The target is a polymerase beta nucleotidyltransferase domain-containing protein from Bacillota.

Target sequence: MTSNFISVETIMEKITPIFEKYPINKAILFGSYAKGDATINSDVDLYIDTNGKLRGLDFVGLLEILVNTLEMDIDLIDKSHIEQDSLIMQEIENGGMVIYEKSKDYSKDN

Starting nanobody, numbered sequentially along the chain: EVQLVESGGGVVQPGGSLRLSCAASGFTLSDHAMYWYRQAAGIERELIASINKYGITIYADSVKGRFTISRDNSENTMYLQMNSLRAEDTGLYYCVKRNPNARLSGGSFDVWGQGTLVTVSS

Co-folded model of the target and the binder:
């Protein structure tokens, strides 16, 4: 019988080989898993930075692979989906946990 | 106990509009990502729109600018407003909820409604 929810360490282990195959510069875990208050019914909230290179069809494909690999519901959000002033961006900036980064950080332009 | 019921389909002329509804029971719709799929005869089903728990929407290129997904949390209902309808939009439309705990669904089992038929006369 598998666990009712997954650790952040296990999330990192499972997603890293997947994200290496996609044009993803950085992924940030946020929401209940990042805050440490996840429950049995929590989904996994992921913010990804692709510099606009992940197309709509590829986005759905990535979501399907992540769901099948983690066996959990995934809220997958790209930088282009959210506004700078939104509550969700504040949550990501204030409490997000970087769980994947492909290269050196060049995101200082803003 | 989780159920999804689609309604609002019908026959419409090209250029017309329809609004589809997806009534949810057994769960709080706004706590989950929700999806609209469609299937034309002889073709694999196609994801056309989604809305996540944060209200962020994604649309397939074939419907972008014409279709709008929304929800009414007090009614526990999701909607798909379809404008400028074309013959190519004819098909059976489904709303879908993914299972947040795949163990309960035997893996990747999703909850699907029975579908509502949209026919755009040519």
């Amino acid at each position: 019988m598998t666990s009712n929810f997954i650790s952040v360490e296990t999330i990192m282990e499972k997603i890293t080989p997947i994200f290496e195959k996609y044009p993803i510069n950085k992924a940030i875990l946020f929401g209940s898993y990042a805050k440490g208050d996840a429950t049995i019914n929590s989904d996994v909230d992921l913010y990804i930075d692709t510099n606009g290179k992940l197309r709509g069809l590829d986005f759905v494909g990535l979501l399907e692979i992540l769901v099948n690999t983690l066996e959990m519901d995934i809220d997958l959000i790209d930088k282009s989906h959210i506004e700078q002033d939104s509550l969700i961006m504040q949550e990501i900036e204030n409490g997000g946990m970087v769980i994947y980064e492909k290269s050196k950080d060049y995101s200082k332009d803003n | 106990e989780v159920q999804l019921v689609e309604s609002g389909g019908g026959v419409v002329q090209p250029g017309g509009s329809l609004r589809l509804s997806c009534a949810a029971s057994g769960f709080t719709l706004s706590d989950h990502a929700m999806y609209w799929y469609r299937q034309a005869a002889g073709i694999e089903r196609e994801l056309i729109a989604s809305i996540n728990k944060y209200g962020i929407t994604i649309y397939a290129d074939s419907v972008k600018g014409r279709f709008t997904i929304s929800r009414d949390n007090s009614e526990n209902t999701m909607y798909l407003q379809m404008n400028s309808l074309r013959a190519e939009d004819t098909g059976l439309y489904y709303c879908v909820k993914r299972n947040p705990n795949a163990r309960l669904s035997g893996g990747s089992f999703d909850v699907w409604g029975q579908g509502t038929l949209v026919t755009v006369s040519s």

All structures and changes in binding described here are computed predictions; none comes from an experiment.

How does N52H + R103T, in the binder's CDR2 and CDR3 loops, compare with the starting design?

It underperforms in silico, so the starting design remains the reference. Binder Asn52 only grazes target Asp75 and Ile77, as binder Arg103 does target Asn4 and Ile40. The variant cannot be placed reliably on the target, and such faint contacts do not explain why.

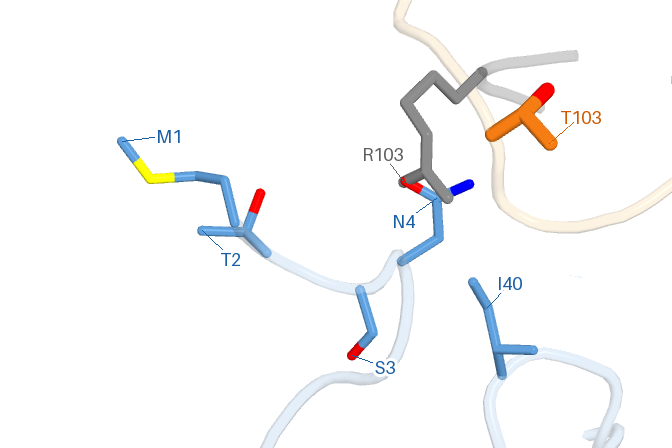
R103T, with the old side chain in gray, the new one in orange, and target residues including Asn4 and Ile40 in blue. These views use one predicted model apiece and draw its polar contacts as dashes; the text goes by what most predictions agree on, which may be fewer bonds.

What happens with N52V + R103Y at the same two positions?

The pair is predicted to weaken binding. A polar amide becomes a nonpolar branch and a positive side chain becomes aromatic, and no dependable pose results. Either mutation could be responsible.

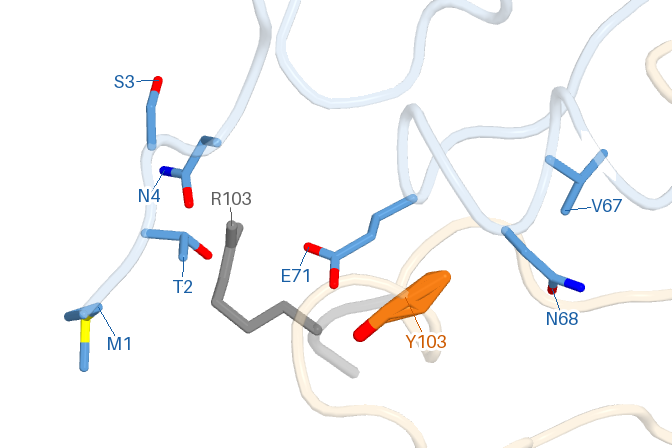
R103Y laid onto the reference pose, with target Asn4, Val67, Asn68 and Glu71.

What does R98V in CDR3 do to the starting design?

The modelled interface deteriorates. Binder Arg98 forms a salt bridge with target Glu64 and rests against target Asp73, whereas the valine variant has no clear placement. In this design, removing the only salt bridge to Glu64 probably costs an anchor.

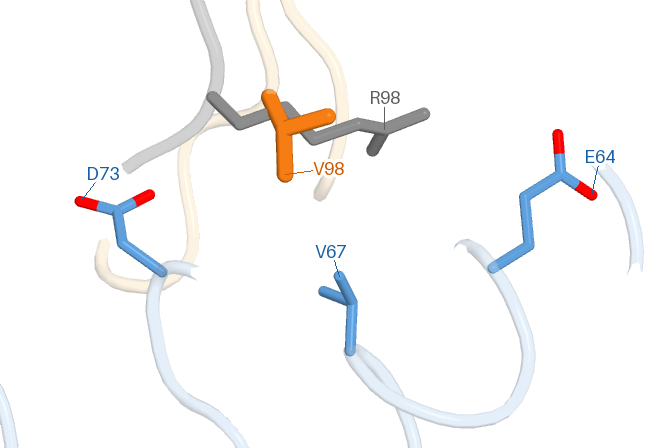
R98V with target Glu64, Val67 and Asp73.

How does H32Y in CDR1 fare?

This variant is less likely to bind, by the model. Binder His32 makes only glancing contact with target Asp73. The larger tyrosine ring may be hard to accommodate, but without a trustworthy pose that is conjecture.

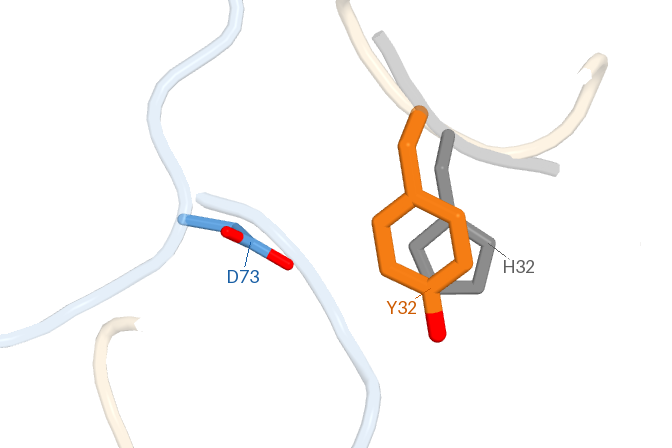
H32Y with target Asp73.

What is the effect of N52I alone?

It is predicted to impair binding. Binder Asn52 lies just within reach of target Asp75 and Ile77, and the isoleucine variant finds no convincing fit. A purely hydrocarbon side chain may be a poor neighbor for the aspartate's charge.

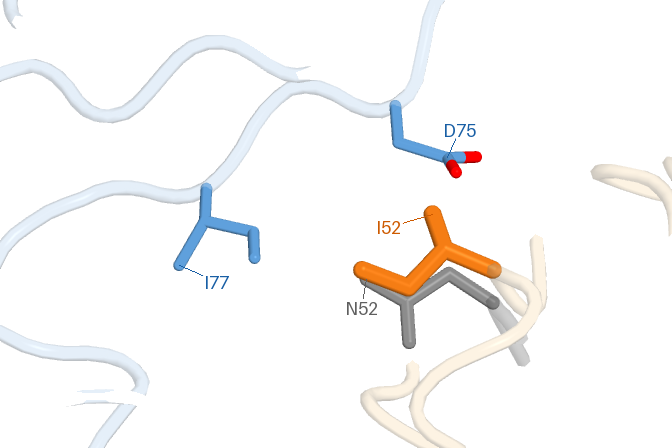
N52I with target Asp75 and Ile77.

Where does the CDR3 pair R98V + N101L stand?

It underperforms in silico and leaves the pose unresolved. Valine cannot keep the salt bridge to target Glu64, and leucine replaces binder Asn101, which brushes target Asn4 and Ile40. Since R98V alone also underperforms in this background, little can be concluded about the leucine.

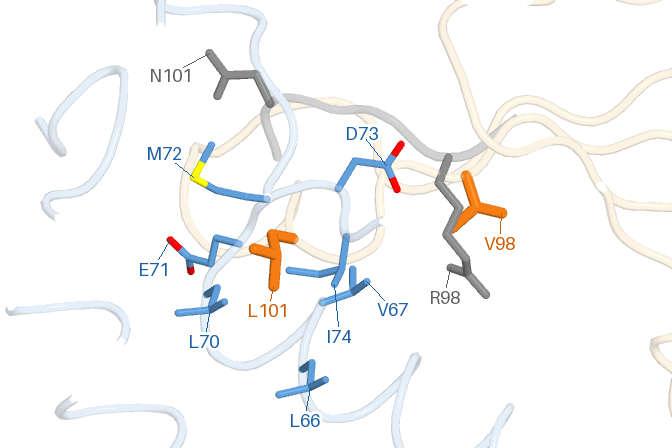
R98V + N101L laid onto the reference pose, with target Val67, Glu71, Met72 and Asp73.

What follows from L104A + D110R, also in CDR3?

The modelled interface improves, and this variant becomes the reference. Neither original residue has a lasting contact with the target. Now binder Ala104 sits against target Ile40, while binder Arg110 forms a salt bridge with target Glu64 and a hydrogen bond with target Asn68. Elsewhere, binder Asn52, Asn101 and Phe109 engage target Asp75, Met72 and Val67, respectively, although binder Lys53 loses its salt bridge to Asp75. Replacing a negative charge with a positive one near a glutamate plausibly helps, but the two mutations' contributions cannot be separated.

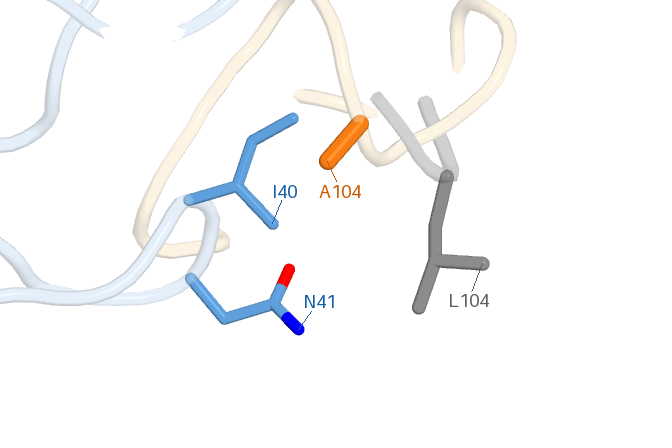
L104A with target Ile40 and Asn41, the old binder laid onto the new pose.

How does this reference respond to I56F in CDR2?

Binding is predicted to weaken sharply. Binder Ile56 nestles among target Ile77, His81 and Ile82, and with phenylalanine no reliable complex emerges. The patch seems to suit a compact aliphatic side chain better than a broad, rigid ring.

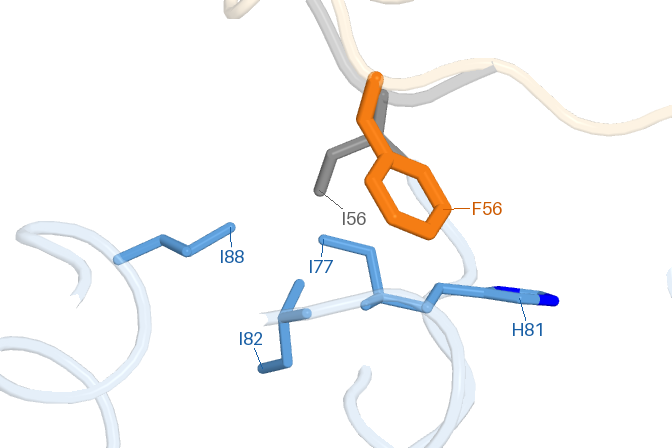
I56F laid onto the reference pose, with target Ile77, His81, Ile82 and Ile88.

What about I58F + P100I, spanning CDR2 and CDR3?

By the model, the variant is less likely to bind, and its placement is uncertain. In the reference, binder Ile58 lies against target Phe59 and His81. Binder Pro100 meets target Asn41 and Asp43 and shares a backbone hydrogen bond with target Asp73. Added bulk could disturb either site.

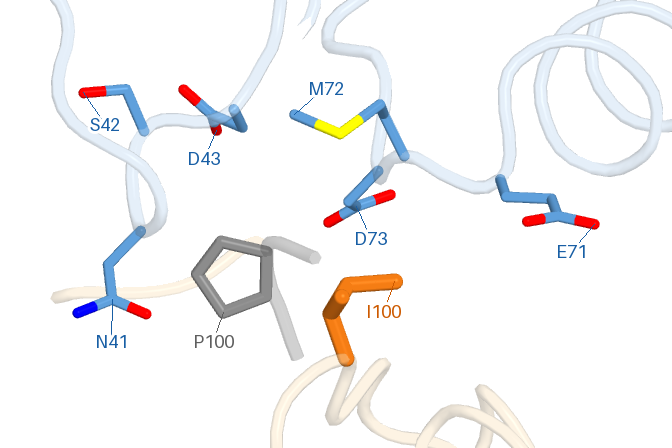
P100I laid onto the reference pose, with target Asn41, Asp43, Met72 and Asp73.

What does P100W do by itself?

The modelled interface deteriorates, with no settled pose to inspect. Proline is small and restricts the backbone, so it may hold CDR3 in a shape that fits beside target Asn41, Asp43 and Asp73. Tryptophan offers neither property.

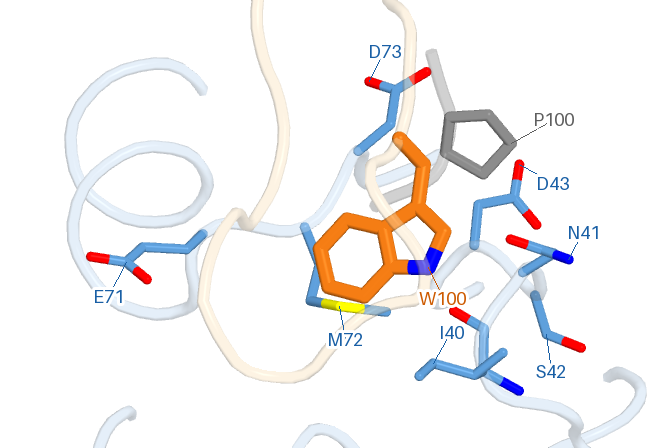
P100W laid onto the reference pose, with target Ile40, Asn41, Asp43 and Asp73.

How does Y54K in CDR2 turn out?

It is predicted to impair binding severely. The ring of binder Tyr54 lies against target Asp75, Ile77 and Ile88, while the lysine variant cannot be positioned with confidence. Despite the nearby acid, a positive charge apparently cannot replace an aromatic surface covering the isoleucines.

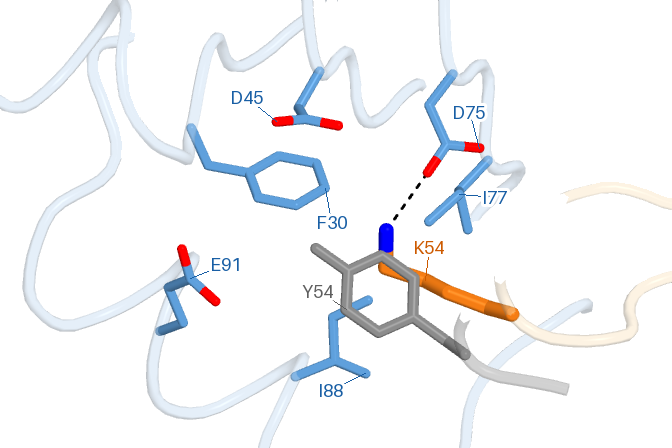
Y54K with target Phe30, Asp45, Asp75, Ile77 and Ile88.

What comes of P100L?

It underperforms in silico, and the binder shifts on the target. Binder Leu100 touches target Met72 and Asp73, giving up proline's contacts with target Asn41 and Asp43 and its backbone bond to Asp73. The backbone bond between binder Ala102 and target Glu71 also goes. Binder Lys53 regains its salt bridge to target Asp75 and binder Tyr54 hydrogen-bonds to target Asp45, but these gains seem not to repay the disturbance to CDR3.

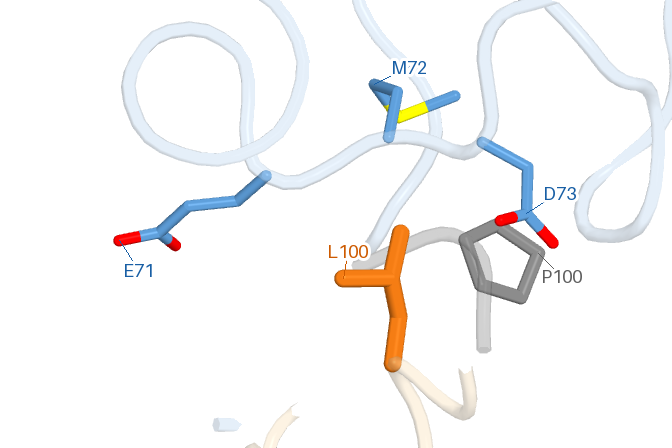
P100L with target Glu71, Met72 and Asp73, the old binder laid onto the new pose.

And how does P100Y compare with the reference?

Tyrosine is predicted to weaken binding and yields no credible pose. Aliphatic and aromatic replacements alike fall short of binder Pro100, which suggests that its compact, constrained shape matters more than extra hydrophobic surface.

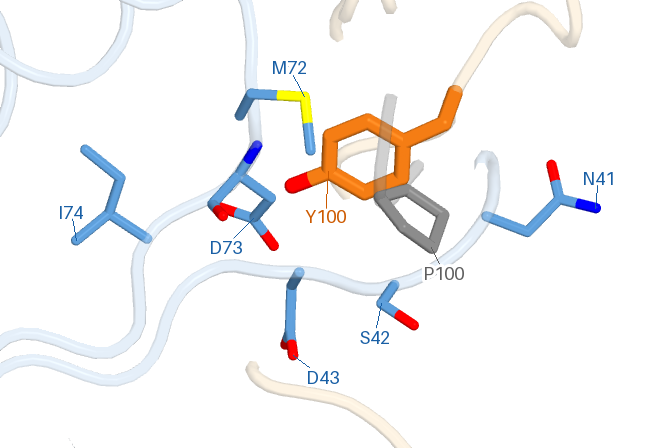
P100Y laid onto the reference pose, with target Asn41, Asp43, Met72 and Asp73.

What does R98V do in the reference carrying L104A + D110R?

Here the modelled interface improves greatly, and the variant becomes the reference. Binder Arg98 gives up salt bridges with target Glu64 and Asp73, and Val98 fits against target Met72 and Asp73. Binder His32 gains a hydrogen bond to Asp73, and binder Tyr35 settles onto target Leu63 and Val67, although CDR2 loses some contacts.

The same mutation underperforms in the starting design, so background matters. A likely reading is that binder Arg110 now supplies a partner for target Glu64, freeing position 98 for a smaller side chain that lets CDR1 approach.

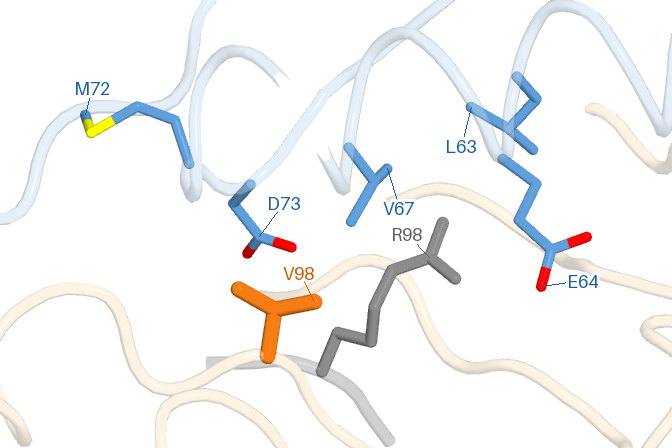
R98V with target Leu63, Glu64, Val67, Met72 and Asp73.

How does N101M + A104E in CDR3 perform?

Predicted binding is essentially unchanged, and the pair is not carried forward. Binder Met101 keeps asparagine's contact with target Ile40 but lacks its hydrogen bond to target Asn41. Binder Glu104 hydrogen-bonds to target Asn4, where alanine only skims target Thr2 and Ser3. Target Asp73 also switches its hydrogen bond from binder His32 to binder Tyr35. The gains and losses may simply cancel.

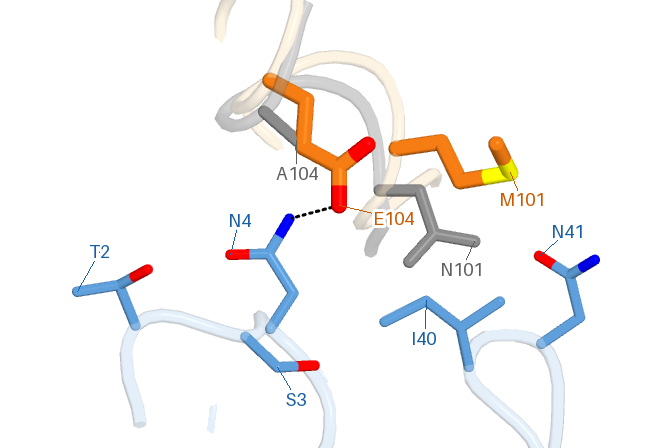
N101M + A104E with target Thr2, Ser3, Asn4, Ile40 and Asn41.

What is the result of A33Y + N101V, in CDR1 and CDR3?

The variant is far less likely to bind, by the model, and has no well-defined pose. Binder Ala33 lightly touches target Asp73, Ile74 and Asp75, where a tyrosine might not fit. Valine also cannot reproduce the side-chain hydrogen bonding of binder Asn101 with target Asn41. Neither mutation can be singled out.

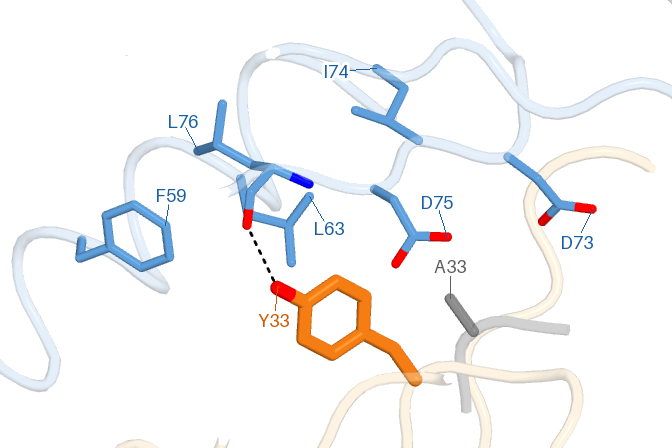
A33Y with target Phe59, Leu63, Asp73, Ile74 and Asp75.

What does N52T in CDR2 bring?

It is predicted to strengthen binding and is kept in the new reference. Binder Thr52 rests on target Asp75 just as asparagine does, so the visible differences lie elsewhere. Binder His32 moves its hydrogen bond from target Asp73 to target Asp43, the backbone of binder Ala33 also bonds to Asp43, and binder Tyr35 bonds to Asp73. Binder Lys53 loses its salt bridges to Asp43 and Asp75.

Threonine's small, polar branch may seat the loops better. That would fit the poorer showing of isoleucine here, although that mutation belongs to a different background.

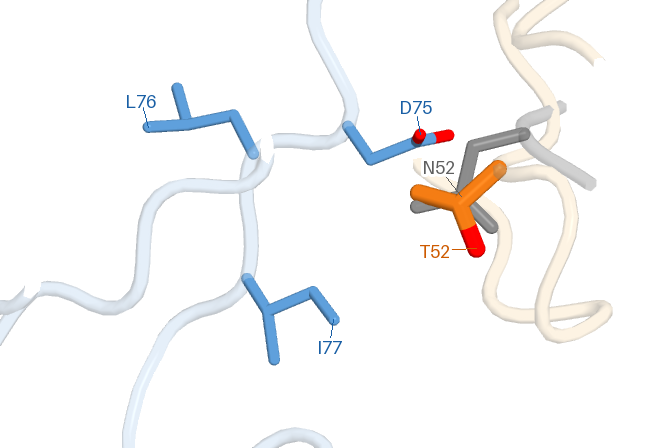
N52T with target Asp75, Leu76 and Ile77.

What is the outcome of Y35F in CDR1?

The modelled interface deteriorates badly. Binder Tyr35 lies against target Leu63, Val67 and Asp73, and hydrogen-bonds to Asp73 and the backbone of target Ile74. Phenylalanine keeps only the Leu63 contact, and the bonds from binder His32 and Ala33 to target Asp43 disappear too. Since only a hydroxyl is removed, that group probably holds both the ring and its loop in place.

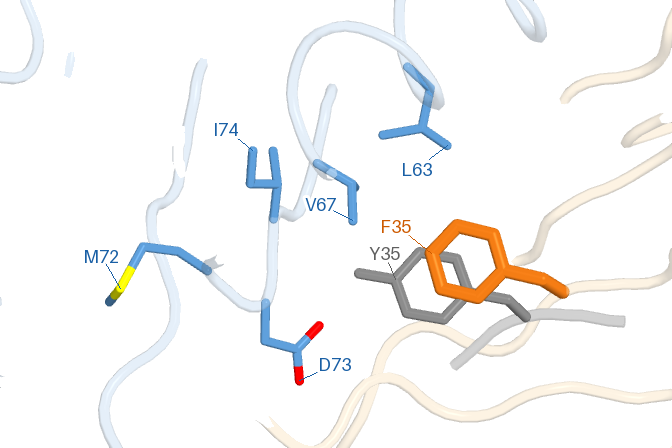
Y35F with target Leu63, Val67, Met72, Asp73 and Ile74.

How does K53N in CDR2 fare?

It underperforms in silico by a wide margin. Binder Lys53 forms a salt bridge with target Asp45 and lies along target Asp75, to which its backbone also hydrogen-bonds. Asparagine keeps that backbone bond and adds another hydrogen bond to Asp75, but loses the salt bridge and the packing. Lysine's reach and charge both appear useful among these acids.

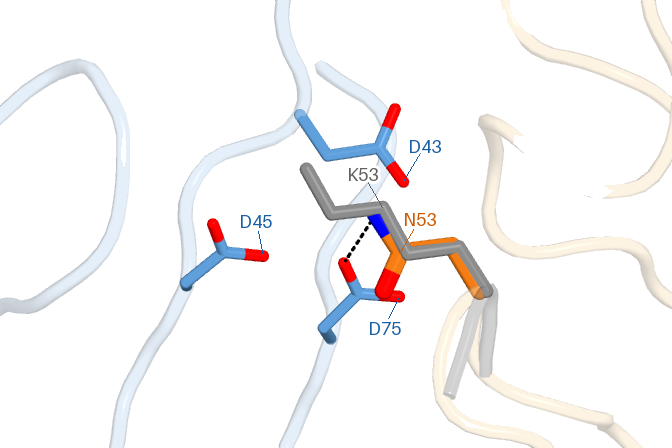
K53N with target Asp43, Asp45 and Asp75.

The best design overall carries N52T + R98V + L104A + D110R. It far outperforms the starting design in silico, and its interface is predicted with confidence.

Final sequence: EVQLVESGGGVVQPGGSLRLSCAASGFTLSDHAMYWYRQAAGIERELIASITKYGITIYADSVKGRFTISRDNSENTMYLQMNSLRAEDTGLYYCVKVNPNARASGGSFRVWGQGTLVTVSS

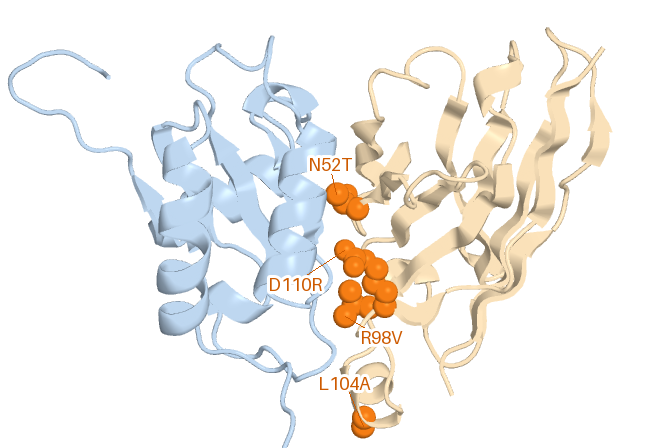
The whole final complex, with the target in pale blue, the binder in pale orange and the side chains that differ from the start as orange spheres.

The predictions favor a binder that meets this target's acidic residues with well-placed charges and hydrogen bonds while covering the hydrophobic patches beside them. In CDR1, that means Tyr35, with its hydroxyl bonded to target Asp73 and Ile74, and His32 and Ala33 facing target Asp43. In CDR2, it means a small polar Thr52, a long positive Lys53 for target Asp45, an aromatic Tyr54 over target Phe30, Ile77 and Ile88, and an aliphatic Ile56 against target Ile77, His81 and Ile82. Binder Tyr37, Leu47 and Ile58 cover the target helix from Phe59 to Glu64, though no variant isolates their roles.

In CDR3, the predictions favor a compact Pro100 and a Val98 against target Met72 and Asp73, the valine only alongside L104A + D110R. In the final model, binder Lys97 and Arg103 form salt bridges with target Asp73 and Glu71, respectively, while binder Arg110 keeps its hydrogen bond to target Asn68 but no longer bridges to Glu64. The predictions disfavor larger aromatic rings at binder positions 32 and 56, bulky replacements for Pro100, a purely hydrophobic residue at 52, and any loss of the Tyr35 hydroxyl, the Lys53 charge or the Tyr54 ring.